Biochemist: The target is glyoxalase from Sphingomonas sp. Leaf22: MLSHVTVGVNDVEQARRFYGPILDVLGLKPRFADAAWAGWQPPAGDRPLFIVTRPFDGGEAAVGNGQMIALLADKRATVDRCHALAMQLGGTDAGQPGVRPHYHPDYYGAYFRDPDGNKLCVCCHLPE

The starting minibinder is: GRELSLEEKTALMRRIIERMRDAFFRRGISVSRFTSAELVALAFAFARTEEERRLLRLLARDAEDRSLFRDMFEIKMAQAMAHGAEYRERLASQ

The predicted pose of the binder on its target:
Amino acid sequence: MLSHVTVGVNDVEQARRFYGPILDVLGLKPRFADAAWAGWQPPAGDRPLFIVTRPFDGGEAAVGNGQMIALLADKRATVDRCHALAMQLGGTDAGQPGVRPHYHPDYYGAYFRDPDGNKLCVCCHLPE
Amino acid sequence: GRELSLEEKTALMRRIIERMRDAFFRRGISVSRFTSAELVALAFAFARTEEERRLLRLLARDAEDRSLFRDMFEIKMAQAMAHGAEYRERLASQ
């Protein structure tokens, strides 16, 4: 079980404007937020936390090669909404919402990058 | 009175927590040794402003805010431990 994940960002207020609406659609709630970091908790329980933060060393945020965080959605419409929000809020497309049959028959996923280039996925595994 | 916003509470908590983190790291003290109530009681020694002391009095009466304070403190300690040598250099320069 994950305690939390951290995503490095250069500007926490920009990241909150990007992630806040997307995570709200997924049912996550703000737990803490200031100029240095922000964290969201799941709809039930207090872990795992999704955290955006300025890097500890004060340097620029860097994206790890092969790094991606995939967030679960309960239905395909939620996946569509999250991707649309990411496009509206300053993200870039990394894979439009759709089935990926080579993964499995019910997989429906969307991929995008945040303003710092971090790759995210929102996906649903349930049949529709 | 007006309830503090999440941003106001978080900023005040982080200022206090960073002072506690520095002290705990220097002494090798583990956060896991303390309850949330004990951590808030200890936090009074690290408050530097009346605003910070007022926040701590509110935390003393609010289990959810104490839980938030502890979560933030644990994560800040974990960051310090993960960056050990770099963080020790920063503390030594203070």
């Amino acid at each position: 079980m994950l305690s939390h994940v951290t995503v490095g960002v250069n500007d926490v207020e920009q990241a909150r404007r990007f992630y806040g609406p997307i995570l709200d659609v997924l049912g996550l709630k703000p737990r803490f937020a200031d100029a240095a970091w922000a964290g969201w908790q799941p709809p039930a329980g207090d872990r795992p936390l999704f955290i955006v933060t300025r890097p500890f060393d004060g340097g620029e945020a860097a994206v790890g090669n092969g790094q991606m965080i995939a967030l679960l959605a309960d239905k395909r419409a939620t996946v569509d909404r999250c991707h649309a929000l990411a496009m509206q809020l300053g993200g870039t497309d990394a894979g439009q919402p759709g089935v990926r049959p080579h993964y499995h028959p019910d997989y429906y996923g969307a991929y995008f990058r945040d303003p710092d280039g971090n790759k995210l996925c929102v996906c649903c595994h349930l049949p529709e | 009175g007006r309830e503090l916003s999440l941003e106001e509470k978080t900023a005040l908590m982080r200022r206090i927590i960073e002072r506690m983190r520095d002290a705990f790291f220097r002494r090798g003290i583990s956060v896991s040794r303390f309850t949330s109530a004990e951590l808030v009681a200890l936090a009074f020694a690290f408050a530097r402003t009346e605003e910070e002391r007022r926040l701590l009095r509110l935390l003393a009466r609010d289990a959810e805010d104490r839980s938030l304070f502890r979560d933030m403190f644990e994560i800040k300690m974990a960051q310090a431990m993960a960056h050990g040598a770099e963080y020790r250099e920063r503390l030594a320069s203070q």

All structures and outcomes here are model predictions, untested by experiment.

What happens when the binder takes Ser67 to Ala, Gln79 to Leu and Ala80 to Pro?

Structural biologist: Ser67 hydrogen-bonds to target Arg31, while Gln79 rests on target Phe56 and Ala80 grazes it. The variant ranks far lower, with no reliable binding pose. Proline may disrupt helix 4, though the edits aren't tested separately.

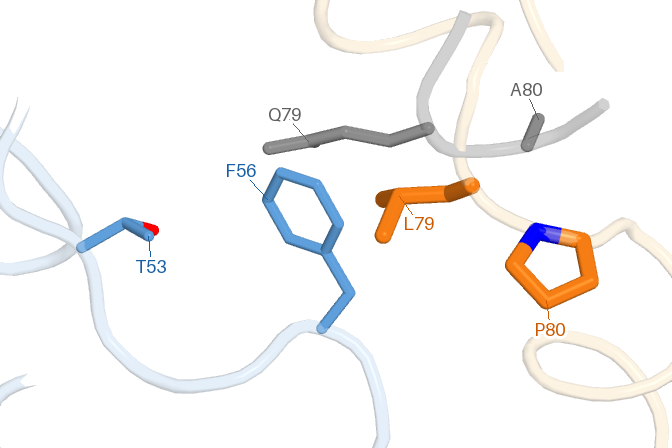
Gln79 to Leu and Ala80 to Pro near target Thr53 and Phe56, with old side chains gray, new ones orange and target residues blue. In every panel, a dashed line is a polar contact in that particular model; only those that persist from model to model count as bonds in the text.

Biochemist: What about Leu68 to Asn, Ala80 to Asp and Tyr87 to His?

Structural biologist: Leu68, in helix 4, lies against target Arg31 and Phe32; Ala80 and Tyr87 border target Phe56. Predicted binding is greatly reduced. Asn68 hydrogen-bonds to Arg31 but leaves Phe32, Asp80 only brushes Phe56, and His87 loses steady contact. Polar bonds probably don't repay the lost hydrophobic packing.

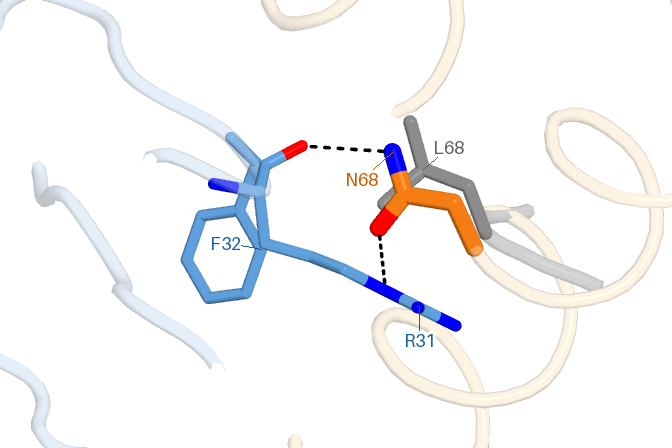
Leu68 to Asn beside target Arg31 and Phe32.

Biochemist: And Ala80 to Glu with Tyr87 to His?

Structural biologist: Both original residues meet target Phe56, alanine only lightly. This variant underperforms in silico. Glu80 packs against the ring, but His87 again disengages, suggesting that tyrosine's larger aromatic surface matters.

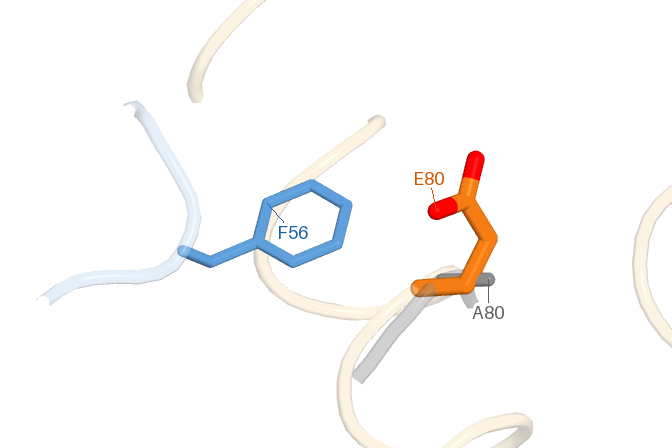
Ala80 to Glu beside target Phe56.

Biochemist: Thr10 to Ser, Lys76 to Leu and His83 to Asn?

Structural biologist: Thr10, in helix 1, touches target Phe32, Ala33 and Asp34, hydrogen-bonding to Ala33's backbone. Lys76 meets target Trp37, and loop residue His83 meets target Phe56. Predicted binding is improved, making this the parent. Ser10 keeps the hydrogen bond but leaves Asp34, Leu76 and Asn83 keep their partners, and binder Glu86 reaches Phe56. Leucine may suit the tryptophan ring better than charged lysine, but no edit earns sole credit.

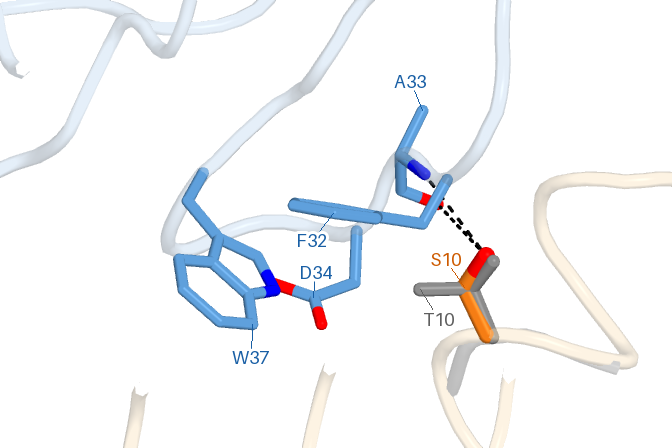
Thr10 to Ser near target Phe32, Ala33, Asp34 and Trp37.

Biochemist: How about Ser10 to Trp, Asn83 to Tyr and Arg90 to Ile?

Structural biologist: Ser10 bonds to target Ala33. Asn83 and Arg90 touch target Phe56, with Arg90 also hydrogen-bonding to its backbone. The variant ranks much lower and finds no dependable pose. Tryptophan may crowd the site, and neither it nor isoleucine is likely to replace those hydrogen bonds.

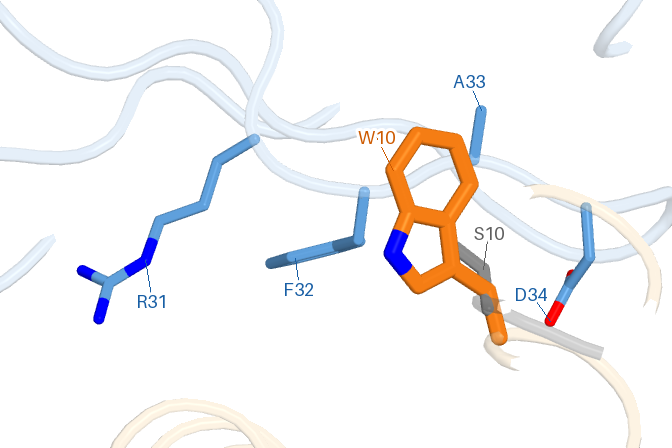
Ser10 to Trp near target Arg31, Phe32, Ala33 and Asp34.

Biochemist: Ser10 to Ala with Arg14 to Ile?

Structural biologist: One helical turn from Ser10's bond to target Ala33, Arg14 forms a salt bridge with target Asp34 and leans on target Trp37. The modelled interaction gets far weaker, and the pose is uncertain. Removing both hydroxyl and charge plausibly unmoors helix 1.

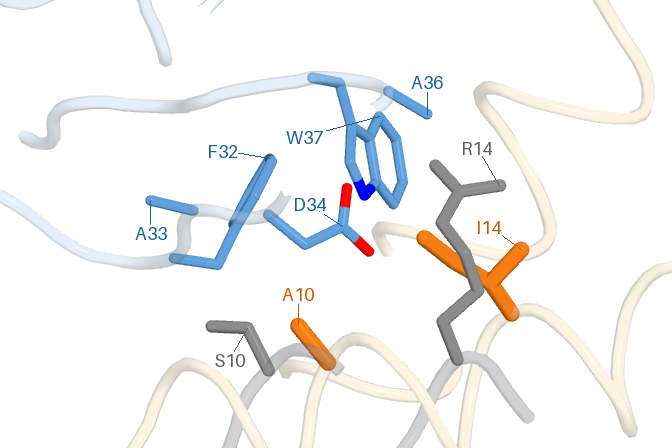
Ser10 to Ala and Arg14 to Ile near target Ala33, Asp34 and Trp37.

Biochemist: Ser10 to Asn, Ile75 to Phe and Leu76 to Trp?

Structural biologist: Ser10 sits against target Phe32 and Ala33. Ile75 touches target His4, Trp37 and Ile51, and Leu76 shares Trp37. Predicted binding is sharply reduced, with no convincing placement. All three replacements are larger, so overcrowding is possible.

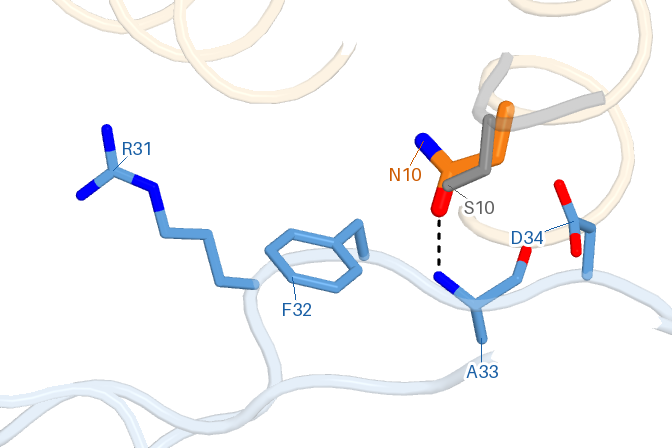
Ser10 to Asn near target Phe32, Ala33 and Asp34.

Biochemist: Ser10 to Thr, Ala45 to Gly and Asp65 to Glu?

Structural biologist: Ser10 bonds to target Ala33; the other two have no lasting target contacts. This ranks far lower, without a trustworthy pose. The starting design accommodates threonine, so contacts don't explain the collapse. Glycine might destabilize helix 2.

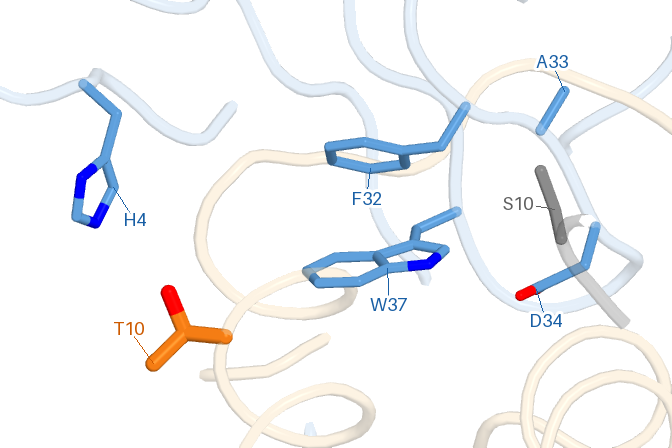
Ser10 to Thr, overlaid on the parent's pose, near target Phe32, Ala33 and Asp34.

Biochemist: Ser10 to Asn, Ala11 to Phe and Arg14 to Lys?

Structural biologist: Ser10 holds target Ala33, while Ala11 skims target Asp34 and Arg14 pairs with it. The variant underperforms heavily in silico, and no clear pose emerges. Lysine retains the charge, but its different geometry or the added bulk nearby may spoil the fit.

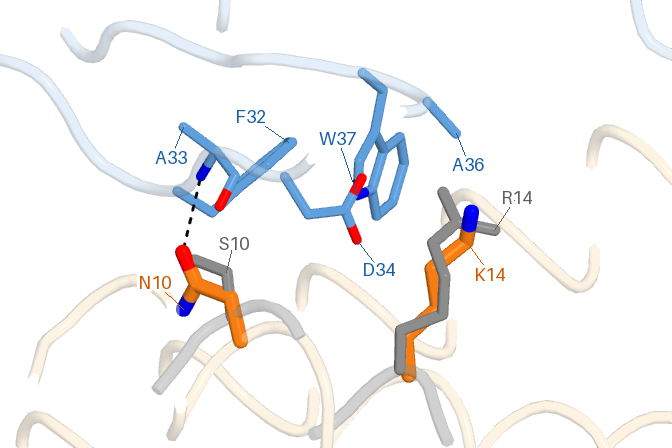
Ser10 to Asn and Arg14 to Lys near target Ala33, Asp34 and Trp37.

Biochemist: Met72 to Val with Glu86 to Val?

Structural biologist: Met72, in helix 4, contacts target Phe32 and Trp37; Glu86, in helix 5, contacts target Phe56 and Asp57. The modelled interaction gets stronger, and this becomes the parent. Both valines keep those partners, although binder Leu6 leaves target Pro30 and Arg31, and Ser10 leaves Phe32. Compact Val72 may fit the aromatics better, while Val86 removes a negative charge beside Asp57. Either could help.

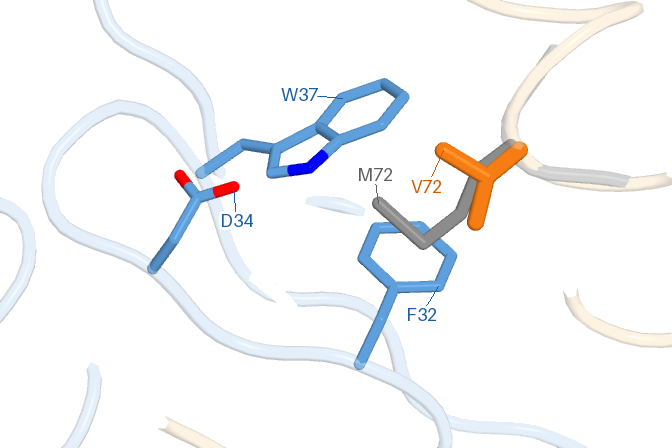
Met72 to Val near target Phe32, Asp34 and Trp37.

Biochemist: Ser10 to Thr, Ile29 to Leu and Val72 to Met?

Structural biologist: Ser10 engages target Ala33, Val72 meets target Phe32 and Trp37, and loop residue Ile29 has no regular partner. The variant ranks lower. Thr10 keeps the hydrogen bond and shifts its packing to Phe32, Met72 keeps both aromatics, and Leu29 stays unengaged. Binder Leu6 regains target Pro30 and Arg31, but binder Arg14 loses packing against target Asp34, hinting that helix 1 shifts.

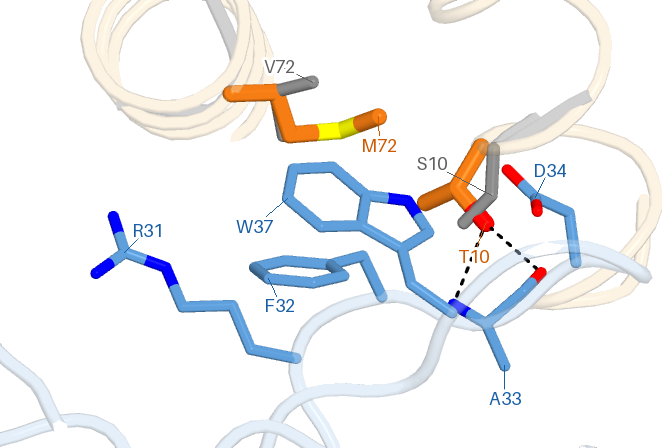
Ser10 to Thr and Val72 to Met near target Phe32, Ala33 and Trp37.

Biochemist: Ser10 to Thr and Val72 to Met, with Ala78 to Gln?

Structural biologist: Ser10 and Val72 start as before, and Ala78 makes no steady target contact. Predicted binding is reduced. Gln78 just reaches target His4, and the other contact changes recur, implicating the shared edits.

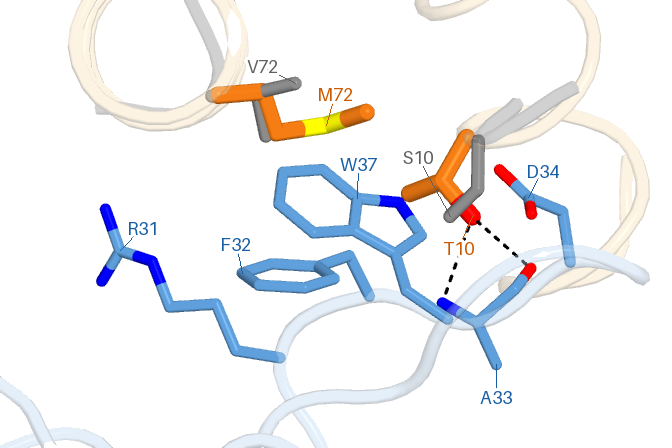
Ser10 to Thr and Val72 to Met beside target Arg31, Phe32 and Asp34.

Biochemist: And Ser10 to Thr and Val72 to Met alone?

Structural biologist: The parent's residues again face target Ala33, Phe32 and Trp37. This also underperforms in silico, with the same contact changes. The pair is therefore enough to lower the rank, perhaps because larger side chains fit less comfortably around Phe32.

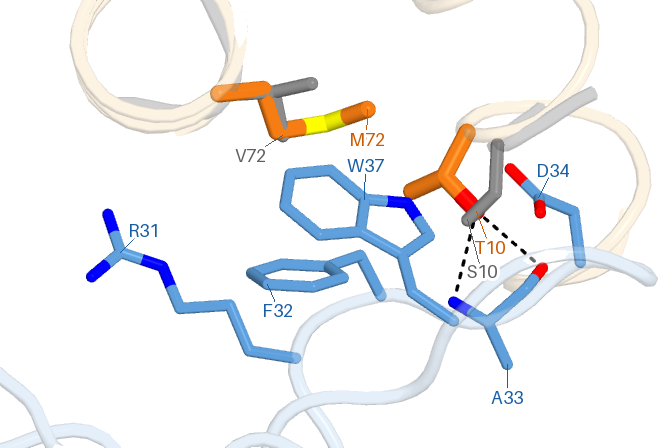
Ser10 to Thr and Val72 to Met near target Ala33, Asp34 and Trp37.

Biochemist: Ser10 to Thr with Thr35 to Ser?

Structural biologist: Ser10 bonds to target Ala33, whereas loop residue Thr35 has no stable target contact. The modelled interaction gets weaker. Thr10 keeps the bond and adds target Phe32 and Asp34, while Ser35 remains unengaged. The extra contacts don't explain the drop; threonine's methyl may be slightly awkward here.

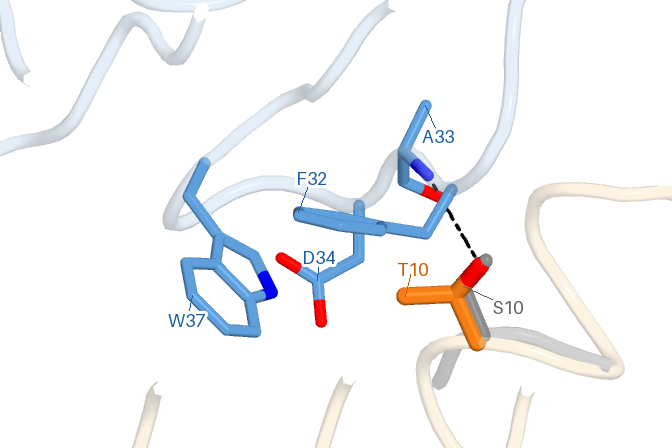
Ser10 to Thr near target Phe32, Ala33 and Asp34.

Biochemist: Thr35 to Ser with Leu55 to Ala?

Structural biologist: Neither Thr35 nor Leu55, in helix 3, consistently touches the target. Predicted binding is essentially unchanged, so the parent stays. Neither replacement engages, and binder Glu7 loses packing against target Arg16. Ser35 seems tolerated, pointing to Thr10 as the previous variant's liability.

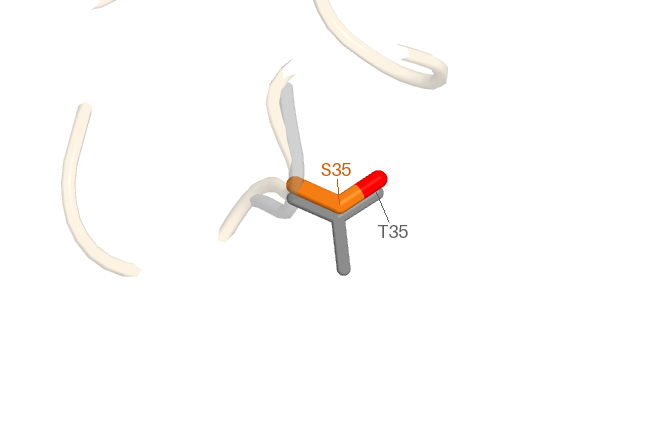
Thr35 to Ser, with no target residue close enough to draw.

Biochemist: Leu68 to Phe with Ile75 to Val?

Structural biologist: Leu68 covers target Arg31 and Phe32, and Ile75 spans target Trp37 and Ile51. The variant ranks far lower. Phe68 keeps both partners, but Val75 loses Ile51, and Arg31's salt bridge switches from binder Asp71 to Asp65. Valine may be too short, or phenylalanine may displace helix 4.

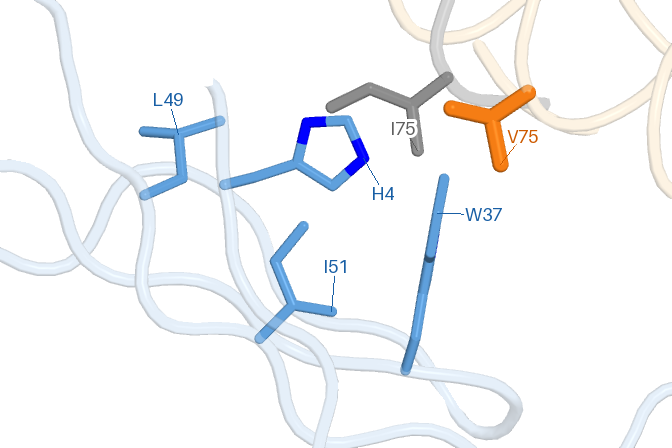
Ile75 to Val near target His4, Trp37, Leu49 and Ile51.

Biochemist: Which design is best overall?

Structural biologist: The one carrying Thr10 to Ser, Met72 to Val, Lys76 to Leu, His83 to Asn and Glu86 to Val. It ranks far higher than the start, with a confidently predicted interface. Its sequence is: GRELSLEEKSALMRRIIERMRDAFFRRGISVSRFTSAELVALAFAFARTEEERRLLRLLARDAEDRSLFRDVFEILMAQAMANGAVYRERLASQ

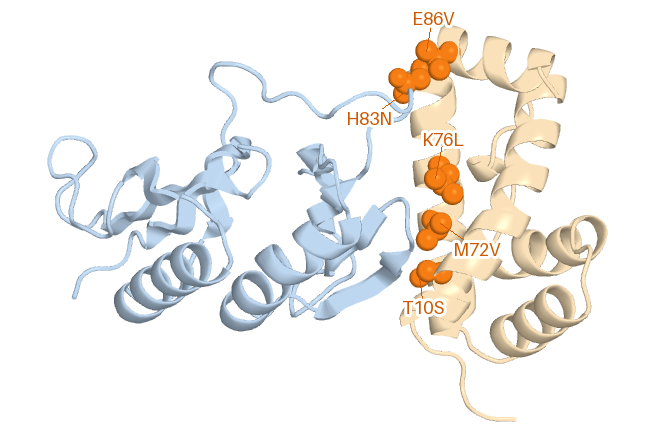
The final complex, with the target pale blue, the binder pale orange and side chains differing from the start as orange spheres.

Biochemist: What does this target want from a binder?

Structural biologist: The predictions favor aliphatic binder residues, Leu68, Val72, Ile75 and Leu76, over the target patch formed by Phe32, Trp37 and Ile51. Around target Phe56, they favor aromatic Tyr87, backbone-bonding Arg90 and uncharged Asn83 and Val86. Position 10 does best with a small hydroxyl side chain bonding to target Ala33's backbone.

Complementary charges complete the modelled interface: binder Glu7 with target Arg16, binder Arg14 with target Asp34, binder Asp71 with target Arg31 and Arg47, and binder Glu74 with Arg47 too.

The predictions argue against bulk at position 10, losing Arg14 or Tyr87, resizing Leu68 or Ile75, and proline or glycine within helices. These lessons come from combined edits, so individual assignments remain inferences.